Biochemist: A phenylalanine sits among charged residues on a helical face of our target, a Desulfovibrio phosphohydrolase, and the binder is a nanobody directed at that face.

The target sequence is MKCTSRSDSSTAGTSRPLADLPRLPGLGRQANTVPGDEACFALWDKYDMLPNIRRHSLLVAHIATSLAARAADLGFGVNVDEVRAGGLLHDIAKTYCVRHGGSHAQVGAAWTVAETGNYAIAQGVMMHVWWPWPLPEGSSICALPFFVMYADKRVRHDACVSLEERYDDLLGRYGHSEAAREGIYAAFRQGKNIESALSAQLGWTLYEDSFDCGRLVP

The starting nanobody is EVQLVESGGGVVQPGRSLRLSCAASGFTVKYHLMHWVRQAPGKGLEWIGNIFFEDYTSYNPSLKSLVTISRDDSTNTLYLQMNSLRAEDTAIYYCARGPSGRRRLYFKYWGKGTLVTVSS

A model of the two together, with the target as the first chain:
């Protein structure tokens, strides 16, 4: 997905450039509004998000923000407010898609663009279920899509869980064929790879951490 | 029907090693998150660790250097290897199948346990 129209050309790259993650088209031309909490909550009301999805999204935003804040403290170029908004909005279309079908990631990304003009947040929303490209190396893993995706995988409903616990639950609910199990295992491996890469970059043993979620859920 | 049967407990001397087994039936162990927990006399339940597909394991940090969890897929059996046993390792040992989380001690499926007594 790397754009090759750049005049300087990254043709020497044996791997993806560190700062050049795939992005939704149009990012260079759009206003890059970062909604605060109150604006995100107003969008939740507008799109009639169910209470359980709101509680889930608060916890995802909490974890994603904690990771982004740590990355920012270490000097990585991370917009913490943008990551928080991504966590709050990642399931904005979930209530709609539960009722009517469709992909909540795709519909949510479209709504995020329509409401904010922020394509970085919208890409995080679009890709929070599955990242279809190789994971970036080094500090490039410390970016909005991976903070939001990882945080989402650490939350089952409104409780913080390990990736193992999250995916064991998914296997029990949906893993009744070899094809379904293979998909669930692939997503788990991706989650563990993101966890390992983030843990290395942040100097933080993430698989042991509860992110202080116990204060939010008894 | 899901069943879990622990075995291999008994009386052992301090400093020795012991391997416990958990024979599972009614499901394929390798596709599930499986746990070992123990309960010492007069104490609450203590989580030891777990194992998931492709041998992903996690352990209680206080026990990590003393225990190893493994699985034999051909016999559908889970194992707990314990080394350098101490008197405080005296407990009933259980294997369990999820769900789990911060409440991992509320498993839906438990075995009946096997008693390990560490005494000189």
């Amino acid at each position: 997905m790397k754009c090759t129209s750049r005049s300087d050309s990254s043709t020497a790259g044996t791997s993806r450039p560190l700062a050049d993650l795939p992005r939704l088209p149009g990012l260079g031309r759009q206003a890059n509004t970062v909604p605060g909490d109150e604006a995100c909550f107003a969008l939740w009301d507008k799109y009639d998000m169910l209470p359980n999805i709101r509680r889930h999204s608060l916890l995802v935003a909490h974890i994603a923000t904690s990771l982004a804040a740590r990355a920012a403290d270490l000097g990585f170029g991370v917009n913490v407010d943008e990551v928080r908004a991504g966590g709050l909005l990642h399931d904005i279309a979930k209530t709609y898609c539960v009722r009517h079908g469709g992909s909540h990631a795709q519909v949510g990304a479209a709504w995020t663009v329509a409401e904010t003009g922020n394509y970085a947040i919208a890409q995080g929303v679009m890709m929070h279920v599955w990242w279809p490209w190789p994971l970036p190396e080094g500090s490039s893993i410390c970016a909005l899509p991976f903070f939001v995706m990882y945080a989402d995988k650490r939350v089952r409903h409104d409780a913080c869980v390990s990736l193992e616990e999250r995916y064991d639950d998914l296997l029990g609910r949906y893993g009744h064929s070899e094809a379904a199990r293979e998909g669930i295992y692939a997503a788990f491996r991706q989650g563990k790879n993101i966890e390992s890469a983030l843990s290395a970059q942040l100097g933080w043993t993430l698989y042991e951490d509860s992110f202080d979620c116990g204060r939010l859920v008894p | 029907e899901v069943q879990l049967v622990e075995s291999g407990g008994g009386v052992v001397q301090p400093g020795r090693s012991l391997r416990l087994s958990c024979a599972a039936s009614g499901f394929t162990v390798k596709y599930h998150l499986m746990h070992w927990v123990r309960q010492a006399p007069g104490k609450g339940l203590e989580w030891i660790g777990n194992i998931f597909f492709e041998d992903y394991t996690s352990y209680n940090p206080s026990l990590k250097s003393l225990v190893t969890i493994s699985r034999d897929d051909s016999t559908n059996t889970l194992y707990l290897q314990m080394n350098s046993l101490r008197a405080e390792d005296t407990a009933i040992y259980y294997c369990a199948r999820g769900p789990s989380g911060r409440r991992r001690l509320y498993f839906k499926y438990w075995g009946k346990g096997t008693l390990v007594t560490v005494s000189s």

Structural biologist: Every structure and binding outcome here is a computed prediction, not a measurement. Numbering runs sequentially along each chain, without an antibody scheme. Each variant is compared with the parent, the best design so far.

Biochemist: The binder's S100, in CDR3, only grazes target E165. Is the S100G variant predicted to outperform the parent at binding?

Structural biologist: Yes, by a wide margin, and it becomes the parent. Glycine also just grazes E165, so contacts don't explain the gain. It may allow a loop shape that serine disfavors.

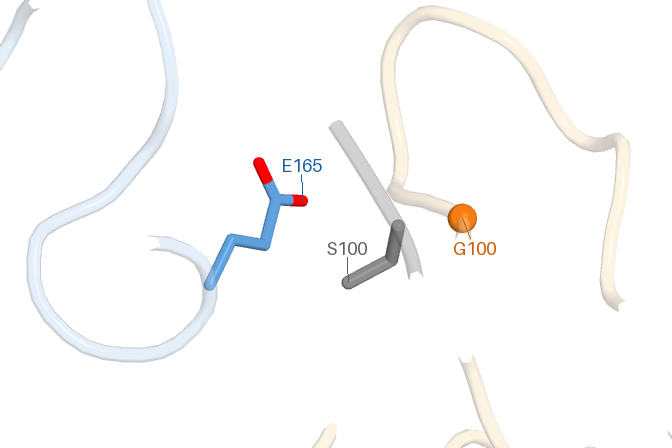
S100G beside target E165, with the old side chain gray, the new one orange and target residues blue. These views use one predicted model apiece and draw its polar contacts as dashes; some don't hold up in repeat predictions, and the text doesn't count them.

Biochemist: In CDR1, H32 brushes target D168, while L33 lies against E164, E165 and D168 and hydrogen-bonds to D168 through its backbone. What is your best estimate: does H32Y with L33N strengthen, weaken or preserve binding?

Structural biologist: Weakens it greatly, by this estimate, so the parent stays. No reliable bound arrangement emerges. Polar asparagine may be a poor substitute for leucine against the carbon stems of those acidic side chains, but either mutation could be responsible.

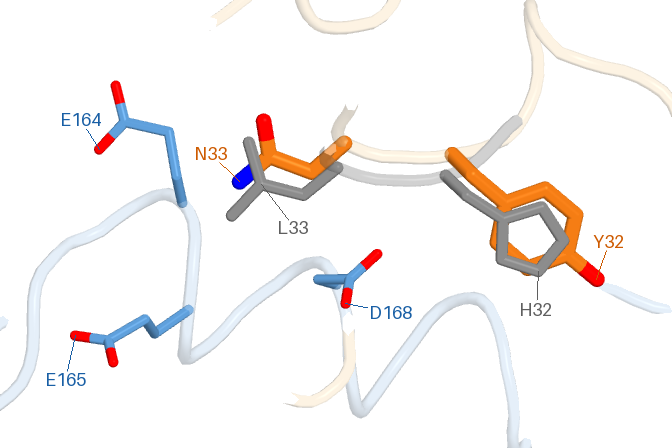
H32Y and L33N with target E164, E165 and D168.

Biochemist: Y59 in CDR2 makes glancing contact with target Y207. Does Y59A improve complementarity at the interface?

Structural biologist: No, predicted binding worsens, and Y59 stays. Alanine has no lasting target contact. Elsewhere, binder F53 picks up target R189, and binder R102 is no longer near the like-charged target R154. Neither shift explains the loss; perhaps the tyrosine supports its own loop.

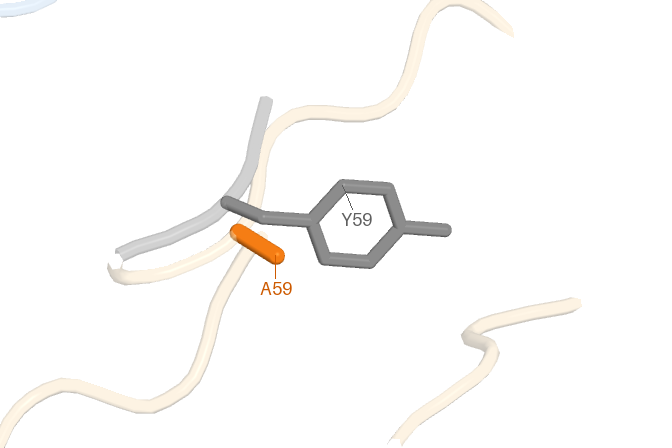
Y59A, with no target residue near enough to draw.

Biochemist: In CDR3, R103 hydrogen-bonds to the backbone of target E208 and rests on S210, while Y106 has no consistent partner. Does R103Y with Y106N retain, exceed or fall short of the parent's binding?

Structural biologist: It exceeds it in the prediction, and both mutations carry forward. Y103 hydrogen-bonds to target R154 and the D209 backbone, and lies against V161 and S210. Binder N106 remains unengaged. Tyrosine plausibly suits this spot by offering a ring and a hydroxyl without a positive charge near R154, though the two mutations aren't separated.

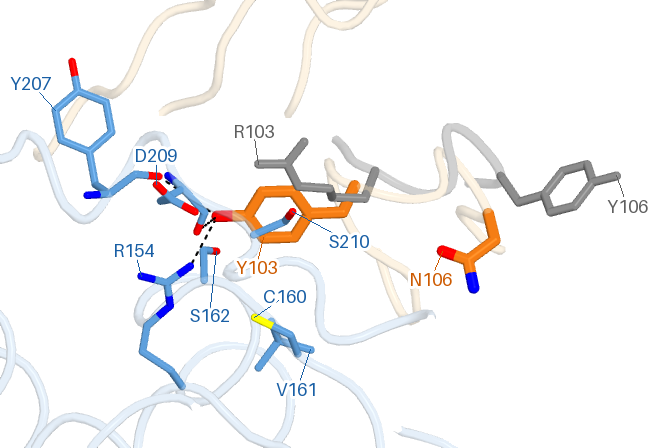
R103Y and Y106N with target R154, C160, V161, S162, Y207, D209 and S210.

Biochemist: Y56 in CDR2 leans on target F188, that helical phenylalanine, and on K192. Tell me whether Y56S affects binding.

Structural biologist: It seems to: modelled binding weakens sharply, and the parent stands. Serine still meets F188 and adds a hydrogen bond to target E164, but loses K192. The new bond apparently cannot replace the ring's broad surface.

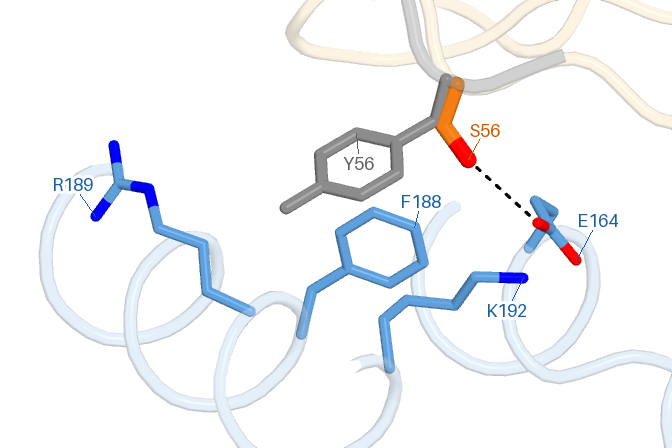
Y56S with target E164, F188, R189 and K192.

Biochemist: Take Y56 again, against target F188 and K192, together with Y59, which skims target Y207. Does the variant with Y56K and Y59V outperform the parent?

Structural biologist: No, it is predicted to underperform badly and is dropped. K56 keeps only F188, V59 still skims Y207, and the salt bridge from binder K64 to target E208 disappears. Lysine may be unwelcome near the target's positive K192, but Y59V could share the blame.

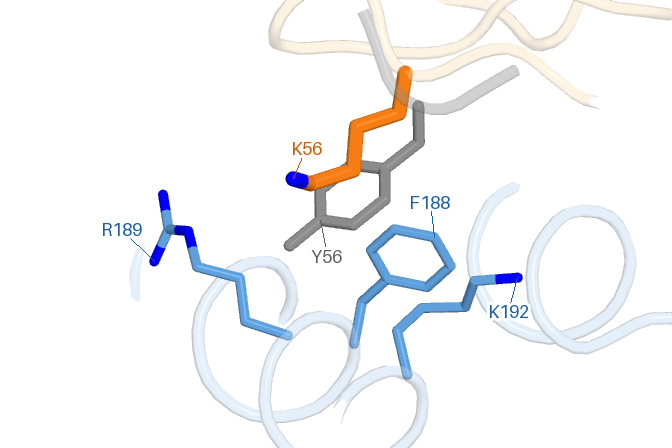
Y56K with target F188, R189 and K192.

Biochemist: Would you estimate that Y56V alone, at that same contact with target F188 and K192, strengthens, weakens or preserves binding?

Structural biologist: Weakens, by this estimate, so tyrosine remains. Valine touches F188 but not K192. Every replacement here loses that contact, suggesting that it takes a large ring to span both target residues.

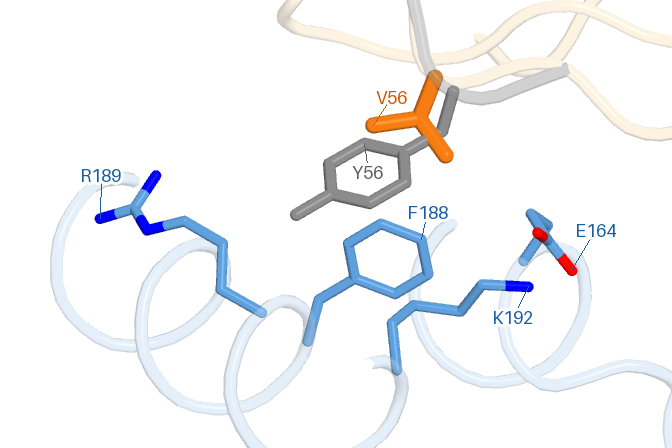
Y56V with target E164, F188, R189 and K192.

Biochemist: The parent's G101, in CDR3, scarcely touches target E165. Does G101Y improve the fit?

Structural biologist: No, computed binding is far worse, and glycine is kept. The new ring settles against target V161 and E165, but binder Y103 loses its hydrogen bond to R154 and its packing with V161 and S210. The added bulk probably displaces a more useful neighbor.

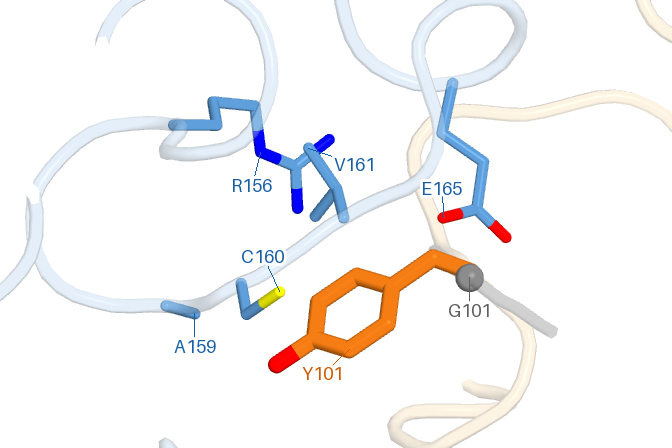
G101Y with target R156, A159, C160, V161 and E165.

Biochemist: F52 in CDR2 nestles among target E164, Y167, D168, L171 and F188, and binder L33 covers E164, E165 and D168. Determine whether L33M with F52H retains, exceeds or falls short of the parent's binding.

Structural biologist: It falls far short in the prediction and is set aside. The nanobody cannot be placed with confidence. Histidine is smaller and more polar than phenylalanine and may suit that partly hydrophobic patch poorly, although methionine's share is unknown.

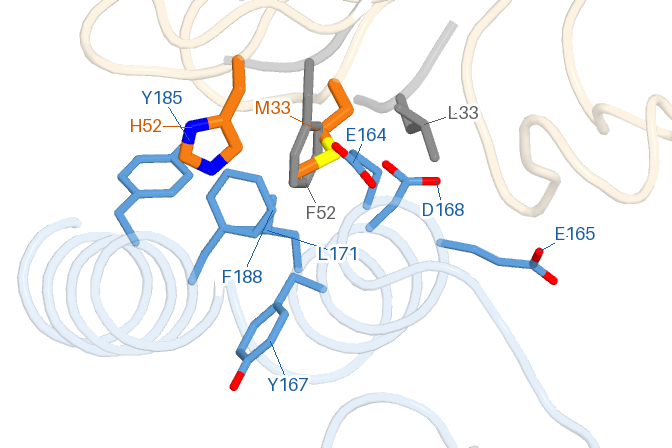
L33M and F52H with target E164, E165, Y167, D168, L171, Y185 and F188.

Biochemist: Y31 in CDR1 rests on target R181, and R104 in CDR3 just reaches target A159. Tell me whether Y31R with R104Y affects binding.

Structural biologist: It seems to: predicted binding improves, and this becomes the parent. R31 still lies against R181 despite their like charges, while Y104 lightly brushes target A159, C160 and G214. These contacts don't readily account for the gain, and neither mutation can be credited alone.

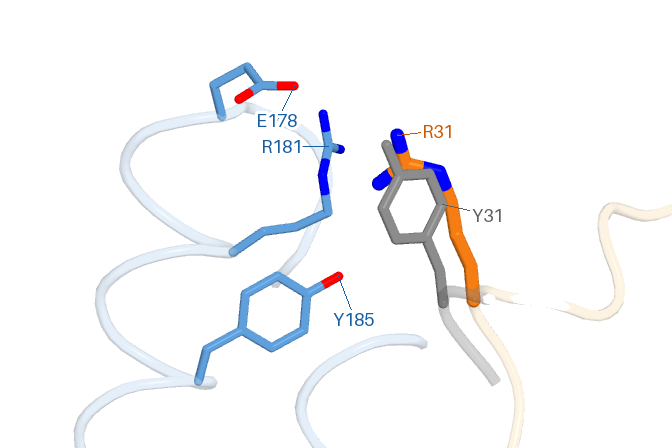
Y31R with target E178, R181 and Y185.

Biochemist: Binder F52 occupies the patch around target Y167, L171 and F188. Binder Y103 bonds to target R154 and D209 and contacts C160, V161 and S210. Does F52E with Y103T outperform the parent?

Structural biologist: No, it is expected to bind far worse, so both rings stay. There is no trustworthy complex to inspect. Glutamate would bring negative charge close to target E164 and D168, and threonine is probably too short to replace tyrosine's contacts. Either or both could matter.

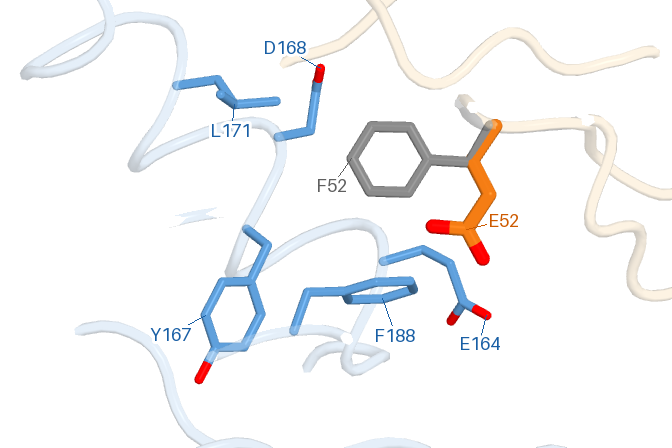
F52E, laid onto the earlier design's pose, with target E164, Y167, D168, L171 and F188.

Biochemist: Binder L33 sits on target E164, E165 and D168. R102 in CDR3 makes a backbone hydrogen bond to target E165 and also bonds to the backbone of Y207. What is your estimate for L33I with R102N: stronger, weaker or preserved binding?

Structural biologist: Much weaker, by this estimate, and the parent is unchanged. The binding orientation is uncertain. Isoleucine branches nearer the backbone and might disturb the bond to D168, while asparagine lacks arginine's reach, but their effects can't be told apart.

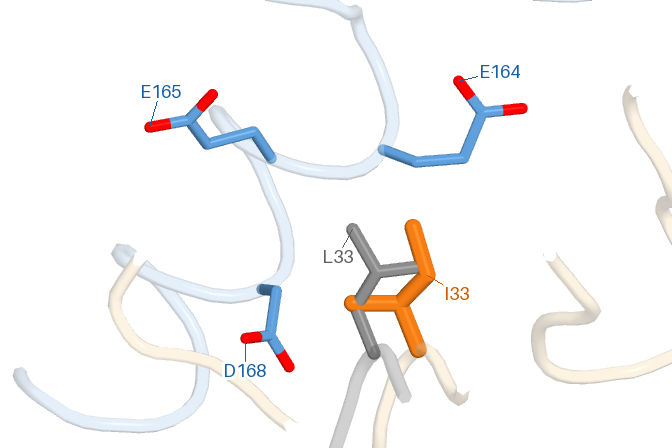
L33I with target E164, E165 and D168.

Biochemist: Binder R31 lies against target R181, and binder G101 grazes target E165. Does R31W with G101K improve complementarity?

Structural biologist: No, modelled binding worsens greatly, and neither is kept. W31 contacts target Y185 instead, and K101 meets target V161, while binder Y103 loses C160 and V161. That echoes G101Y and suggests crowding by a large residue at 101, though tryptophan may contribute.

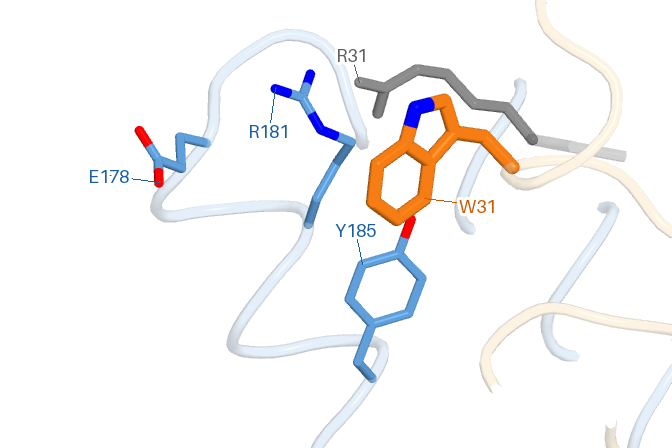
R31W with target E178, R181 and Y185.

Biochemist: F53 in CDR2 sits against target Y185 and F188, and binder Y104 brushes target A159, C160 and G214. Does F53S with Y104R retain, exceed or fall short of the parent's binding?

Structural biologist: It is predicted to fall short, so the parent holds. S53 keeps Y185 but loses F188, and R104 finds no stable partner, although binder Y56 gains target R189. Lost aromatic packing is a plausible cause, but so is the return to arginine at 104.

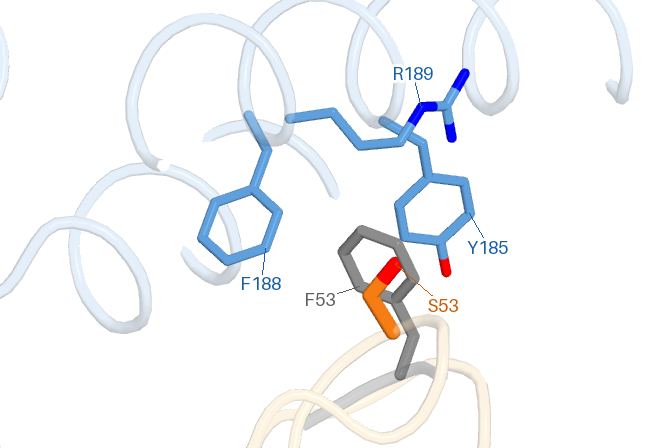
F53S with target Y185, F188 and R189.

Biochemist: Binder R102 bonds to target E165 and the Y207 backbone, with binder Y104 skimming A159, C160 and G214. Tell me whether R102Y with Y104R affects binding.

Structural biologist: It seems to: computed binding weakens, and the variant is dropped. Y102 keeps the Y207 bond and rests on target S162, but the E165 bond is gone, and R104 again has no lasting contact. That missing bond may matter, though Y104R is common to this loss and the previous one.

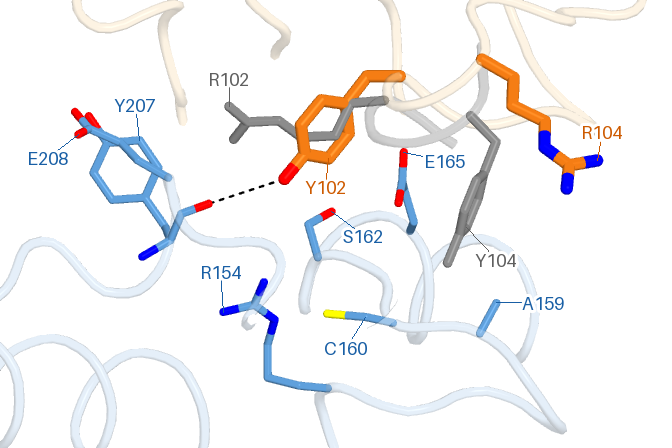
R102Y and Y104R with target R154, A159, C160, S162, E165, Y207 and E208.

Biochemist: Which design comes out best overall?

Structural biologist: The one carrying Y31R, S100G, R103Y, R104Y and Y106N. It is predicted to bind far better than the start, with a confidently modelled interface.

Its sequence is EVQLVESGGGVVQPGRSLRLSCAASGFTVKRHLMHWVRQAPGKGLEWIGNIFFEDYTSYNPSLKSLVTISRDDSTNTLYLQMNSLRAEDTAIYYCARGPGGRYYLNFKYWGKGTLVTVSS

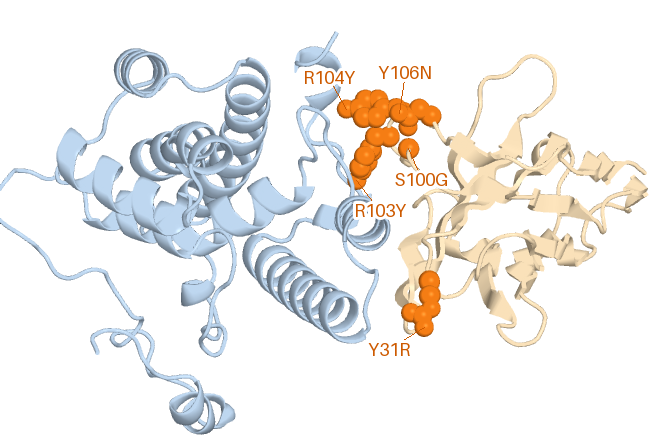
The whole final complex, with the target pale blue, the binder pale orange and side chains that differ from the start as orange spheres.

Biochemist: So what does this target want from a binder?

Structural biologist: The predictions favor aromatic rings at binder positions 52, 53 and 56 around target F188, with leucine at 33 against the acidic E164, E165 and D168. The evidence is most direct for Y56, since the others change only in paired mutations. Salt bridges from binder E54 to target R189 and binder K64 to target E208 flank this packing, though neither is tested directly.

In CDR3, they favor glycines at 100 and 101, probably for flexibility and room, arginine at 102, and a tyrosine at 103 that reaches target R154 and D209. They also favor keeping binder Y59, and possibly Y104, despite their faint contacts. They argue against small or charged replacements for the CDR2 rings, and against bulk at 101, which appears to gain contacts at the expense of Y103.